User: The target is a Mut7-C RNAse domain-containing protein from Sulfolobaceae: MRTMLTQKFVVDSMLGKIARWLRIMGYDTLYSNDFEDWKILKIAETQKRIIITRDRGIYYRSLKRGLNCILLSPDSNIIQDLAFIALRSKIDLSVNINATRCPQCNSVLSKLSESMWLCPKCKKEYWKGRHWRTIEEIIIKANSELVKLETKNDSRGTGTDTGVKRRDRTVTNRNS

The starting design is a 64-residue minibinder: QPSFEDDEEERREMMEEILRIIKEYERSDPNGENAEIIRRLKRIYKRVEDGEFAISMFEALQQQ

Predicted starting complex, target first:
């Protein structure tokens, strides 16, 4: 049985959309547009949360403190961001309608039906709606991007460690 | 053409689902314990009927 230890985040004040996506995927994600850098670092340290930021200053300060921090590219889109977060944090990119969180306030949503939720804290109602397909498509695209990132990281070792070197060594021995 | 009719159809589907949920809570309420959630669902129904409540999960992702 795998225990996934990284499912809690604190997100840079500029990254509200990322926080909302993580919340609907069920991950406990702290975010406020008022969080200053020191607050993000304090929250991450005291609550054992992964920091998500585009700010190099926060990133380097987190490294000095031994904190887990994901530094996003300044030019990436939501699909690329979600895939990179999943690569680094090992979360699943999926939505379980029985275990989603309020995009507004992070509370676990009460499921009223297969198509409707209520946030018990902020009292907002959410409807699955016709655009749920768009959410699913974005999740699918993010999973495809994640596979590309994993393949890019891993493919070097498979091709260079084994028999290919011996065949290439034969070719290069003609130099000697 | 398709967007206005699609929005109206989605509103009607939402209203029908809320009514179905209300009926389920009314049917499973032997002690009246569901009165508050039923009252809330009726208010939600009225807001949707009036056009004030139309937040899909996708819209919530796009806001703020």
């Amino acid at each position: 049985m795998r225990t996934m230890l990284t499912q809690k985040f604190v997100v840079d004040s500029m990254l509200g959309k990322i926080a909302r996506w993580l919340r609907i995927m069920g991950y406990d994600t702290l975010y406020s547009n008022d969080f200053e850098d020191w607050k993000i670092l304090k929250i991450a340290e005291t609550q054992k949360r992964i920091i998500i930021t585009r700010d190099r200053g926060i990133y380097y300060r987190s490294l000095k403190r031994g904190l887990n921090c994901i530094l996003l590219s300044p030019d990436s889109n939501i699909i690329q961001d979600l895939a990179f977060i999943a690569l680094r944090s090992k979360i699943d990119l999926s939505v379980n309608i029985n275990a989603t969180r309020c995009p507004q306030c992070n509370s676990v949503l009460s499921k009223l039906s297969e198509s409707m939720w209520l946030c018990p804290k902020c009292k907002k109602e959410y409807w699955k709606g016709r655009h749920w397909r768009t959410i699913e498509e974005i999740i699918i695209k993010a999973n495809s991007e994640l596979v590309k990132l994993e393949t890019k990281n891993d493919s070097r070792g498979t091709g260079t460690d084994t028999g290919v070197k011996r065949r290439d060594r034969t070719v290069t021995n003609r130099n000697s | 053409q398709p967007s206005f009719e699609d929005d109206e159809e989605e509103r009607r589907e939402m209203m029908e689902e809320i009514l179905r949920i209300i009926k389920e809570y009314e049917r499973s309420d032997p002690n009246g314990e569901n009165a508050e959630i039923i009252r809330r669902l009726k208010r939600i129904y009225k807001r949707v009927e009036d056009g004030e409540f139309a937040i899909s999960m996708f819209e919530a992702l796009q806001q703020q």

Where do they meet?

Model: The binder's first two helices lie against target strands carrying Met116, Glu125 and Trp127. Its third helix meets a largely hydrophobic patch around the target's Trp21, Ile24, Tyr126 and Ile135. Structures and outcomes alike are computed, not measured, with each effect judged by comparing how modelled interfaces score.

User: Each step mutates the best design so far. What does M14E+L61P do?

Model: Met14 in helix 1 rests on target Trp127, and Leu61 in helix 3 on target Arg20, Trp21, Ile24 and Ile135. The result is a large predicted loss. The binder cannot be placed reliably; a charge replacing hydrophobic contact, a proline disrupting the helix, or both could be responsible.

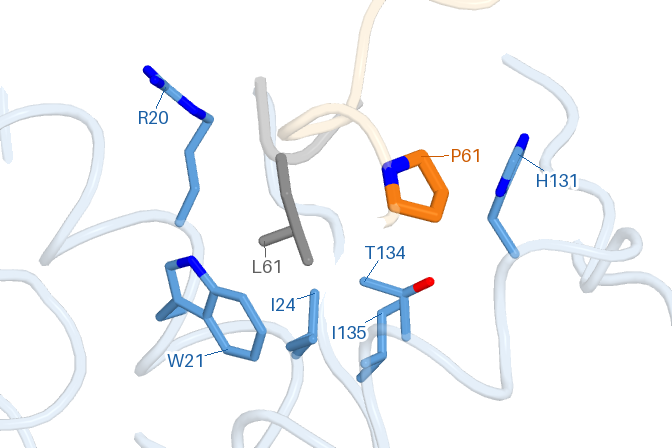
L61P overlaid on the earlier pose, with the old side chain gray, the new one orange, and target residues including Trp21, Ile24 and Ile135 blue. Only one of the repeated predictions is pictured each time, with dashes for its possible hydrogen bonds; only those that persist from model to model count as bonds in the text.

User: What about M57I?

Model: Met57 in helix 3 sits among target Ile24, Pro103, Trp117, Tyr126, Trp132 and Ile135. Predicted affinity hardly changes. Isoleucine keeps all but Pro103, plus the backbone hydrogen bond to target Trp127, so it appears to suit this hydrophobic pocket too.

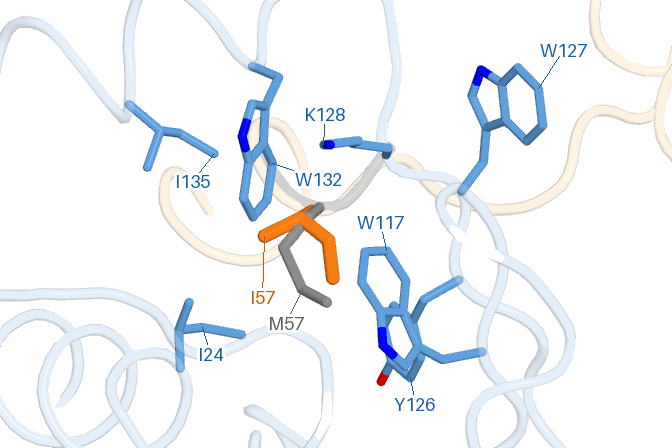
M57I among target Ile24, Trp117, Tyr126 and Trp132.

User: And E13A+M57F?

Model: Glu13 in helix 1 only grazes target Trp127, while Met57 fills that pocket. The score is about level. Ala13 remains marginal, and Phe57 trades target Pro103 and Ile135 for Leu109, suggesting room for different hydrophobic shapes.

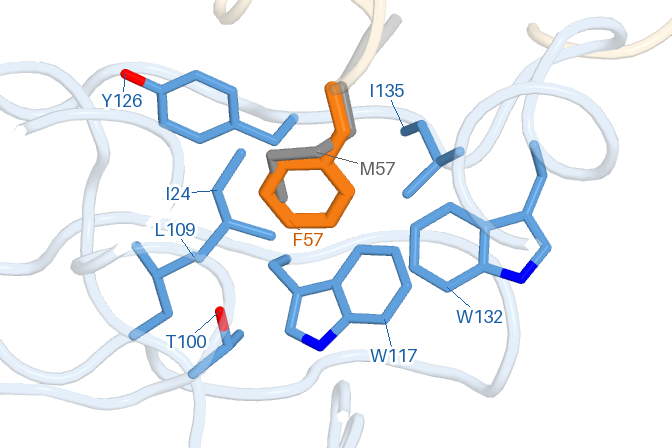
M57F with target Leu109, Trp117, Tyr126 and Trp132.

User: How does E17K+R47H fare?

Model: Glu17 in helix 1 hydrogen-bonds to target Ser113 and touches Trp127; Arg47 in helix 2 forms a salt bridge with target Glu125. This variant is less likely to bind, by the model. No dependable arrangement emerges, so disruption of either polar pairing is only a possible cause.

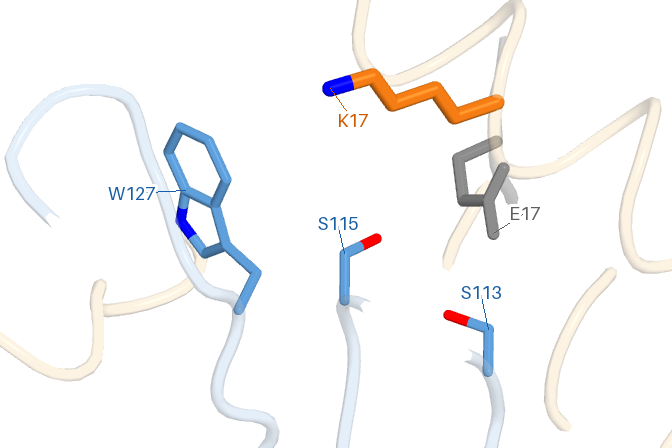
E17K near target Ser113, Ser115 and Trp127.

User: What happens with E9F?

Model: Glu9 in helix 1 just brushes target Arg130. There is no clear predicted gain or loss. The phenylalanine finds no lasting partner, so its hydrophobic surface probably goes unused.

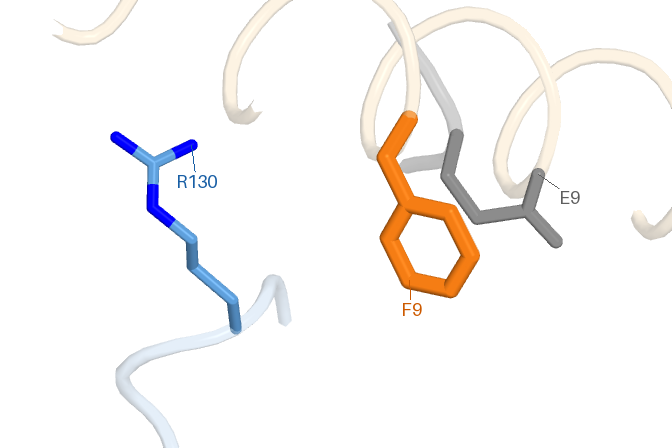
E9F near target Arg130.

User: And R20N?

Model: The binder's own Arg20, in helix 1, has no consistent contact with the target. Predicted affinity stays about the same. Asparagine makes none either, and a new hydrogen bond from binder Tyr25 to the target's Leu112 backbone brings no evident benefit.

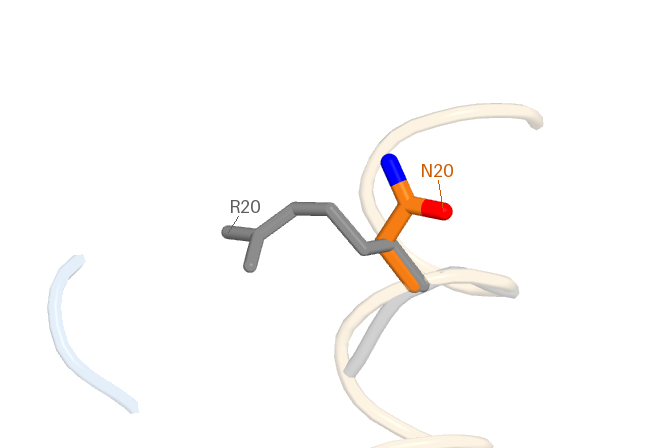
R20N, with the old binder overlaid on the new pose and no target residue close enough to draw.

User: What does A54P do?

Model: Ala54, in the loop before helix 3, has no regular target partner. Predicted affinity increases, making this the best design so far. Pro54 lies against target Glu125, although binder Met57 loses touch with target Pro103 and Ile135. Proline restricts the backbone and may steady the loop beside the target strand.

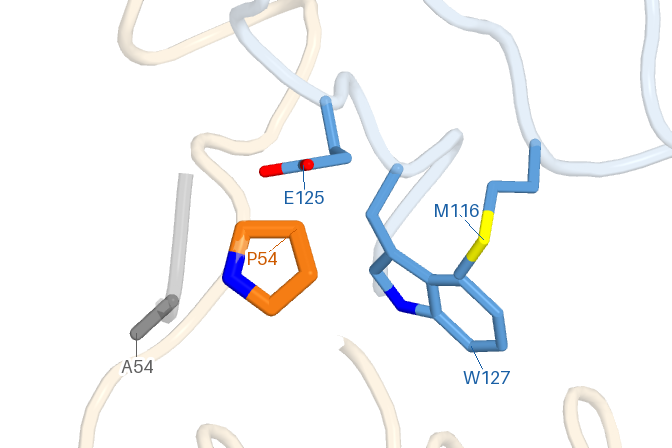
A54P near target Met116, Glu125 and Trp127, with the old binder overlaid on the new pose.

User: What about D6E on that design?

Model: Asp6, early in helix 1, makes no persistent target contact. The score is essentially unchanged. The longer glutamate only skims target Arg130, apparently too lightly for their opposite charges to matter.

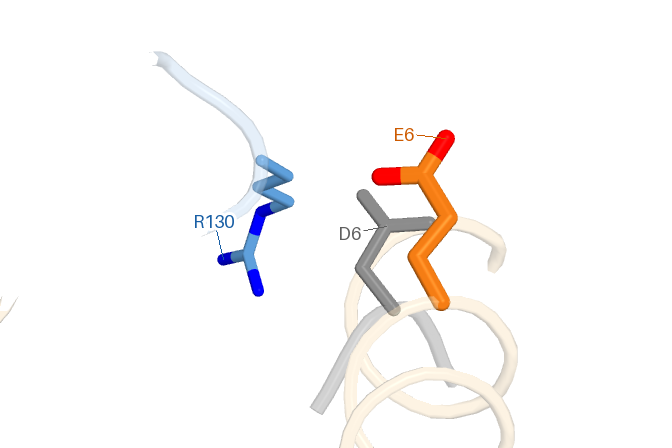
D6E near target Arg130, with the old binder overlaid on the new pose.

User: And M14I+E24R?

Model: In helix 1, Met14 leans on target Trp127, while Glu24 has no stable partner. The pair is superior by the score, and both mutations are kept. Ile14 preserves the Trp127 contact, and Arg24 hydrogen-bonds to the backbone of target Leu112. Arginine's reach, isoleucine's shape or both may help.

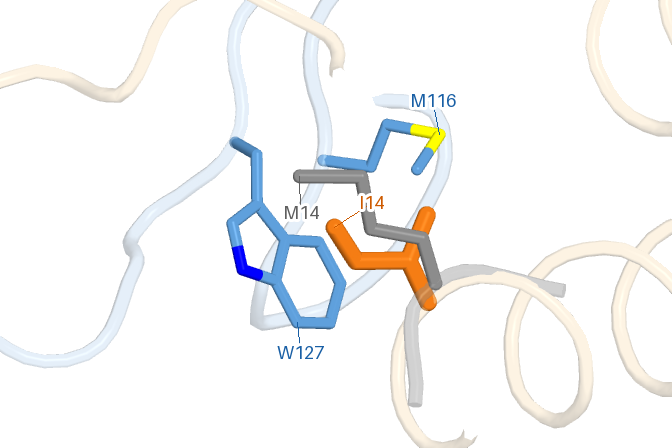
M14I beside target Met116 and Trp127.

User: How does I55M fare?

Model: The binder's loop residue Ile55 touches target Tyr126 and makes backbone hydrogen bonds with Glu125 and Trp127. This step is a predicted gain and carries forward. Met55 keeps the Tyr126 and Trp127 interactions but not the Glu125 bond, while binder Ile21 picks up target Met116. A flexible, unbranched side chain may let the binder settle better.

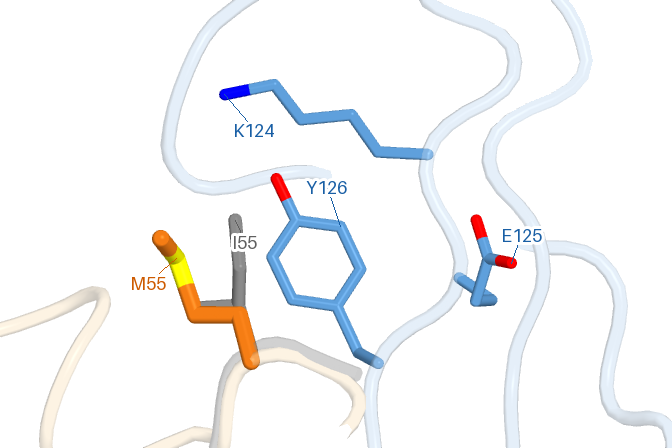
I55M alongside target Lys124, Glu125 and Tyr126.

User: What happens with I14T+R47Q?

Model: Ile14 contacts target Trp127, and Arg47 pairs with target Glu125. Predicted affinity decreases sharply. Thr14 scarcely reaches the tryptophan, neutral Gln47 loses the salt bridge, and binder Glu10 loses its hydrogen bond to Trp127. Hydrophobic packing and charge pairing could both matter, but their shares cannot be separated.

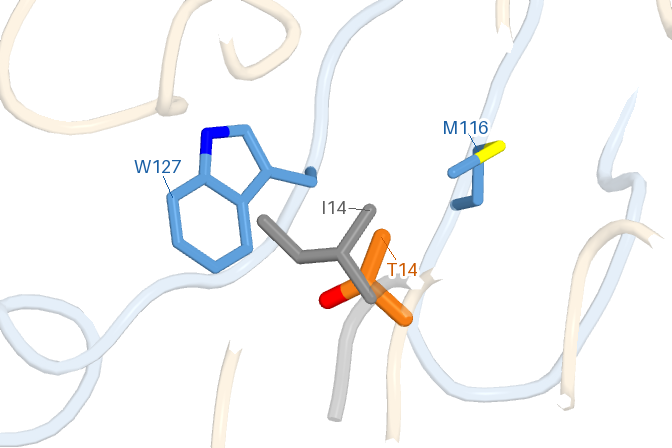
I14T beside target Met116 and Trp127.

User: And R47L+L61K?

Model: Arg47 supplies that salt bridge, while Leu61 nestles against target Arg20, Trp21, Ile24 and Ile135. By the model, this variant is far less likely to bind. Its placement is uncertain, but leucine cannot pair with a charge, and lysine is probably costly to bury in a hydrophobic patch.

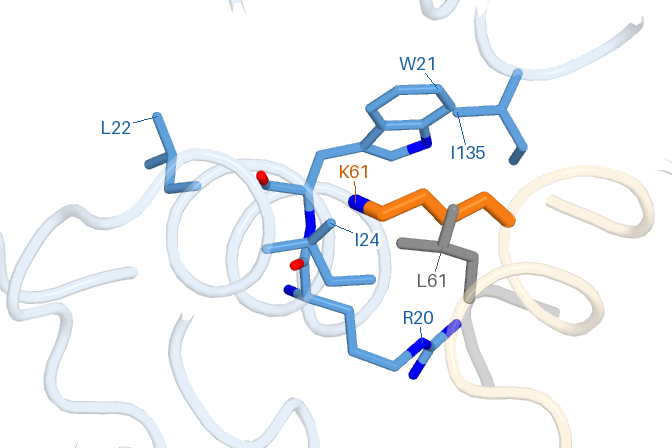
L61K with target Arg20, Trp21, Ile24 and Ile135.

User: What does E17Y do?

Model: Glu17 hydrogen-bonds to target Ser113 and lies against it and Trp127. The mutation is far inferior by the score. Tyr17 keeps the bond but rests on target Ser115 and Met116 instead. Binder Ile21 loses target Leu112 and Met116, and binder Glu10 its bond to Trp127, so the ring may displace helix 1 despite new contacts elsewhere.

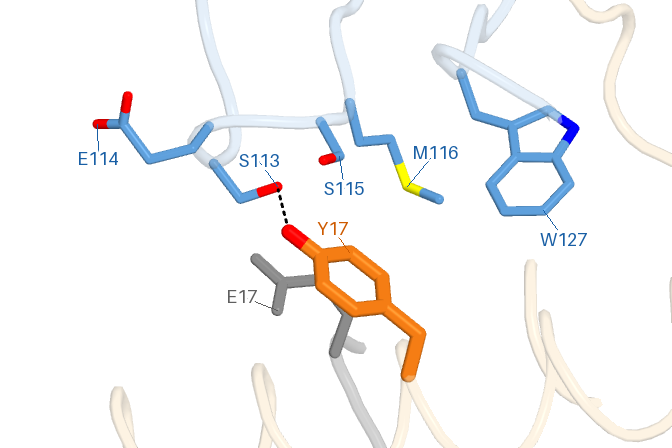
E17Y near target Ser113, Ser115, Met116 and Trp127.

User: What about A60F?

Model: Ala60 in helix 3 touches target Pro103 and Tyr126, and its backbone bonds to target Arg20. The outcome is a predicted loss. Phenylalanine adds packing against target Arg20 and Gln104, while binder Leu61 loses its bond to Arg20. That bond also disappears in neutral steps, so the contacts give no clear explanation; crowding is possible.

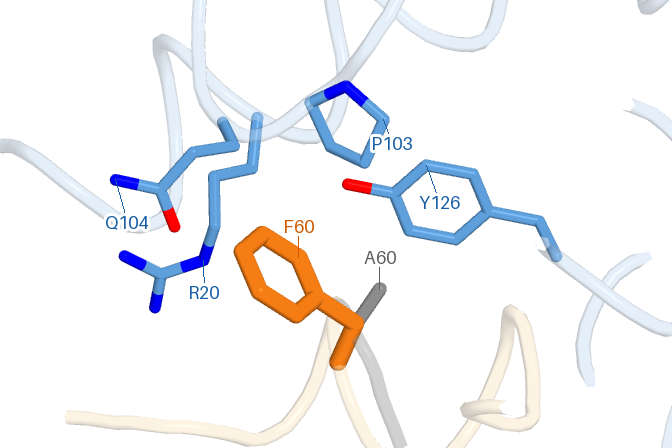
A60F among target Arg20, Pro103, Gln104 and Tyr126.

User: And F58H?

Model: Phe58 in helix 3 lies on target His131, Thr134 and Ile135. The variant is about as likely to bind, by the model. Histidine keeps the same partners, suggesting this partly polar surface accepts either ring.

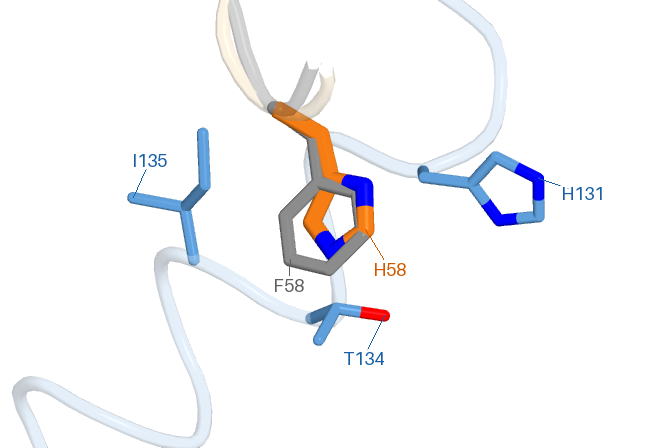
F58H against target His131, Thr134 and Ile135.

User: How does R40N+M57I fare?

Model: Arg40 in helix 2 lies along target Leu118 and Lys123, bonding to the latter's backbone; Met57 occupies the hydrophobic pocket. Predicted affinity holds roughly steady. Asn40 hardly reaches Leu118, while Ile57 adds target Ile135. Either arginine's contacts are dispensable or the two mutations offset each other.

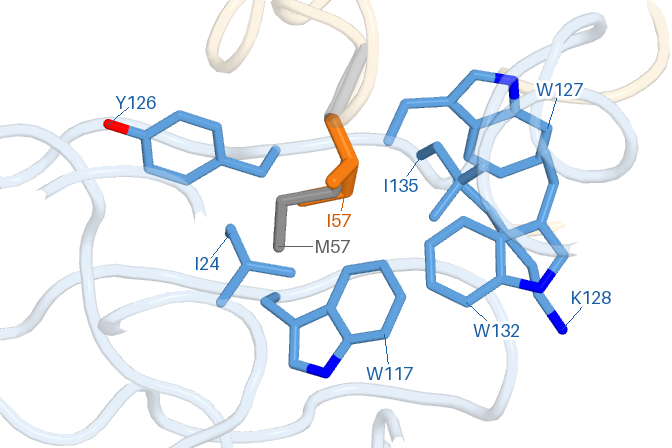
M57I among target Ile24, Trp117, Trp132 and Ile135.

User: What happens with E13N+R40A?

Model: Glu13 grazes target Trp127, and Arg40 engages target Leu118 and Lys123. A large predicted loss follows. Neither new residue holds a target contact, and binder Glu10 and Glu17 lose interactions with Trp127. Both positions have tolerated other mutations, so these particular residues, alone or together, may loosen helix 1's fit.

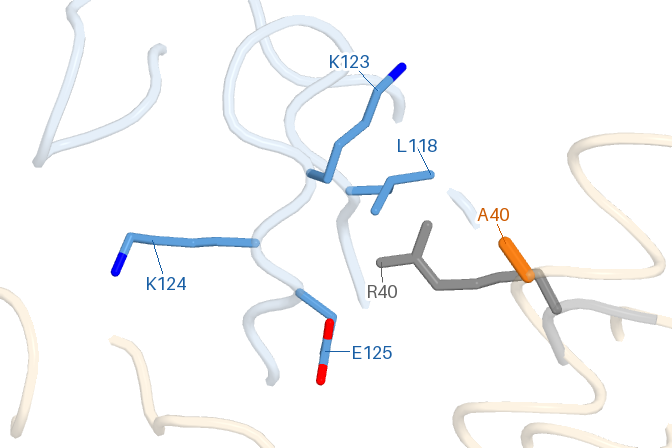
R40A near target Leu118, Lys123 and Glu125.

User: And I14F+R40H?

Model: Ile14 touches only target Trp127, and Arg40 meets target Leu118 and Lys123. Predicted affinity increases, and both mutations are kept. Phe14 spans target Met116, Glu125 and Trp127, while His40 preserves arginine's contacts, including the hydrogen bond. The phenylalanine's broader coverage is a plausible reason, though neither mutation is tested alone.

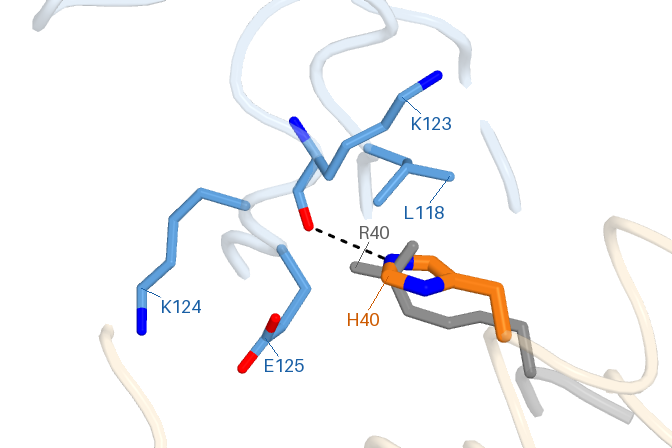
R40H near target Leu118, Lys123 and Glu125.

User: Which design is best overall?

Model: The one carrying M14F+E24R+R40H+A54P+I55M is far superior to the start by the score, and its interface is confidently predicted. Its sequence is: QPSFEDDEEERREFMEEILRIIKRYERSDPNGENAEIIRHLKRIYKRVEDGEFPMSMFEALQQQ

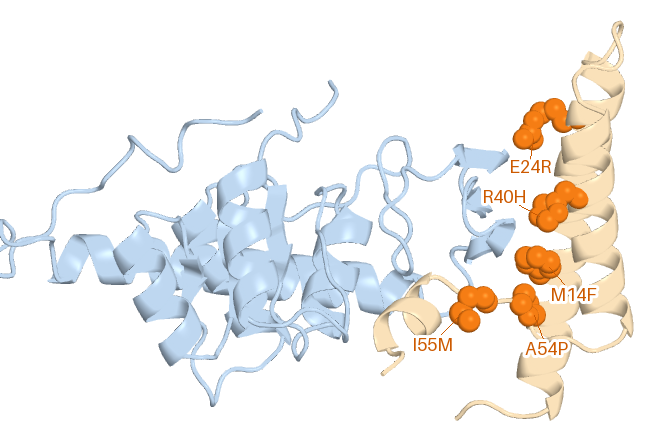
The final complex, with the target pale blue, the binder pale orange and side chains that differ from the start as orange spheres.

User: What does this target want from a binder?

Model: The predictions favor hydrophobic contact in two areas. On the strands, binder position 14 suits a nonpolar side chain against target Trp127, with phenylalanine also reaching Met116. In helix 3, position 57 accepts methionine, isoleucine or phenylalanine, 58 takes phenylalanine or histidine, and Leu61 covers the patch around target Trp21. Between these areas, binder Pro54 and Met55 each bring a predicted gain, and the backbones of 55 and 57 bond to target Trp127.

The favored design also pairs binder Glu10 with target Arg130, Glu17 with target Ser113 and Arg47 with target Glu125, while its Arg24 and His40 hydrogen-bond to the target's backbone.

The predictions disfavor tyrosine at 17 and phenylalanine at 60. They also caution against polar residues at 14, proline or lysine at 61, replacing Arg47, and combining Asn13 with Ala40, although those warnings rest on paired mutations.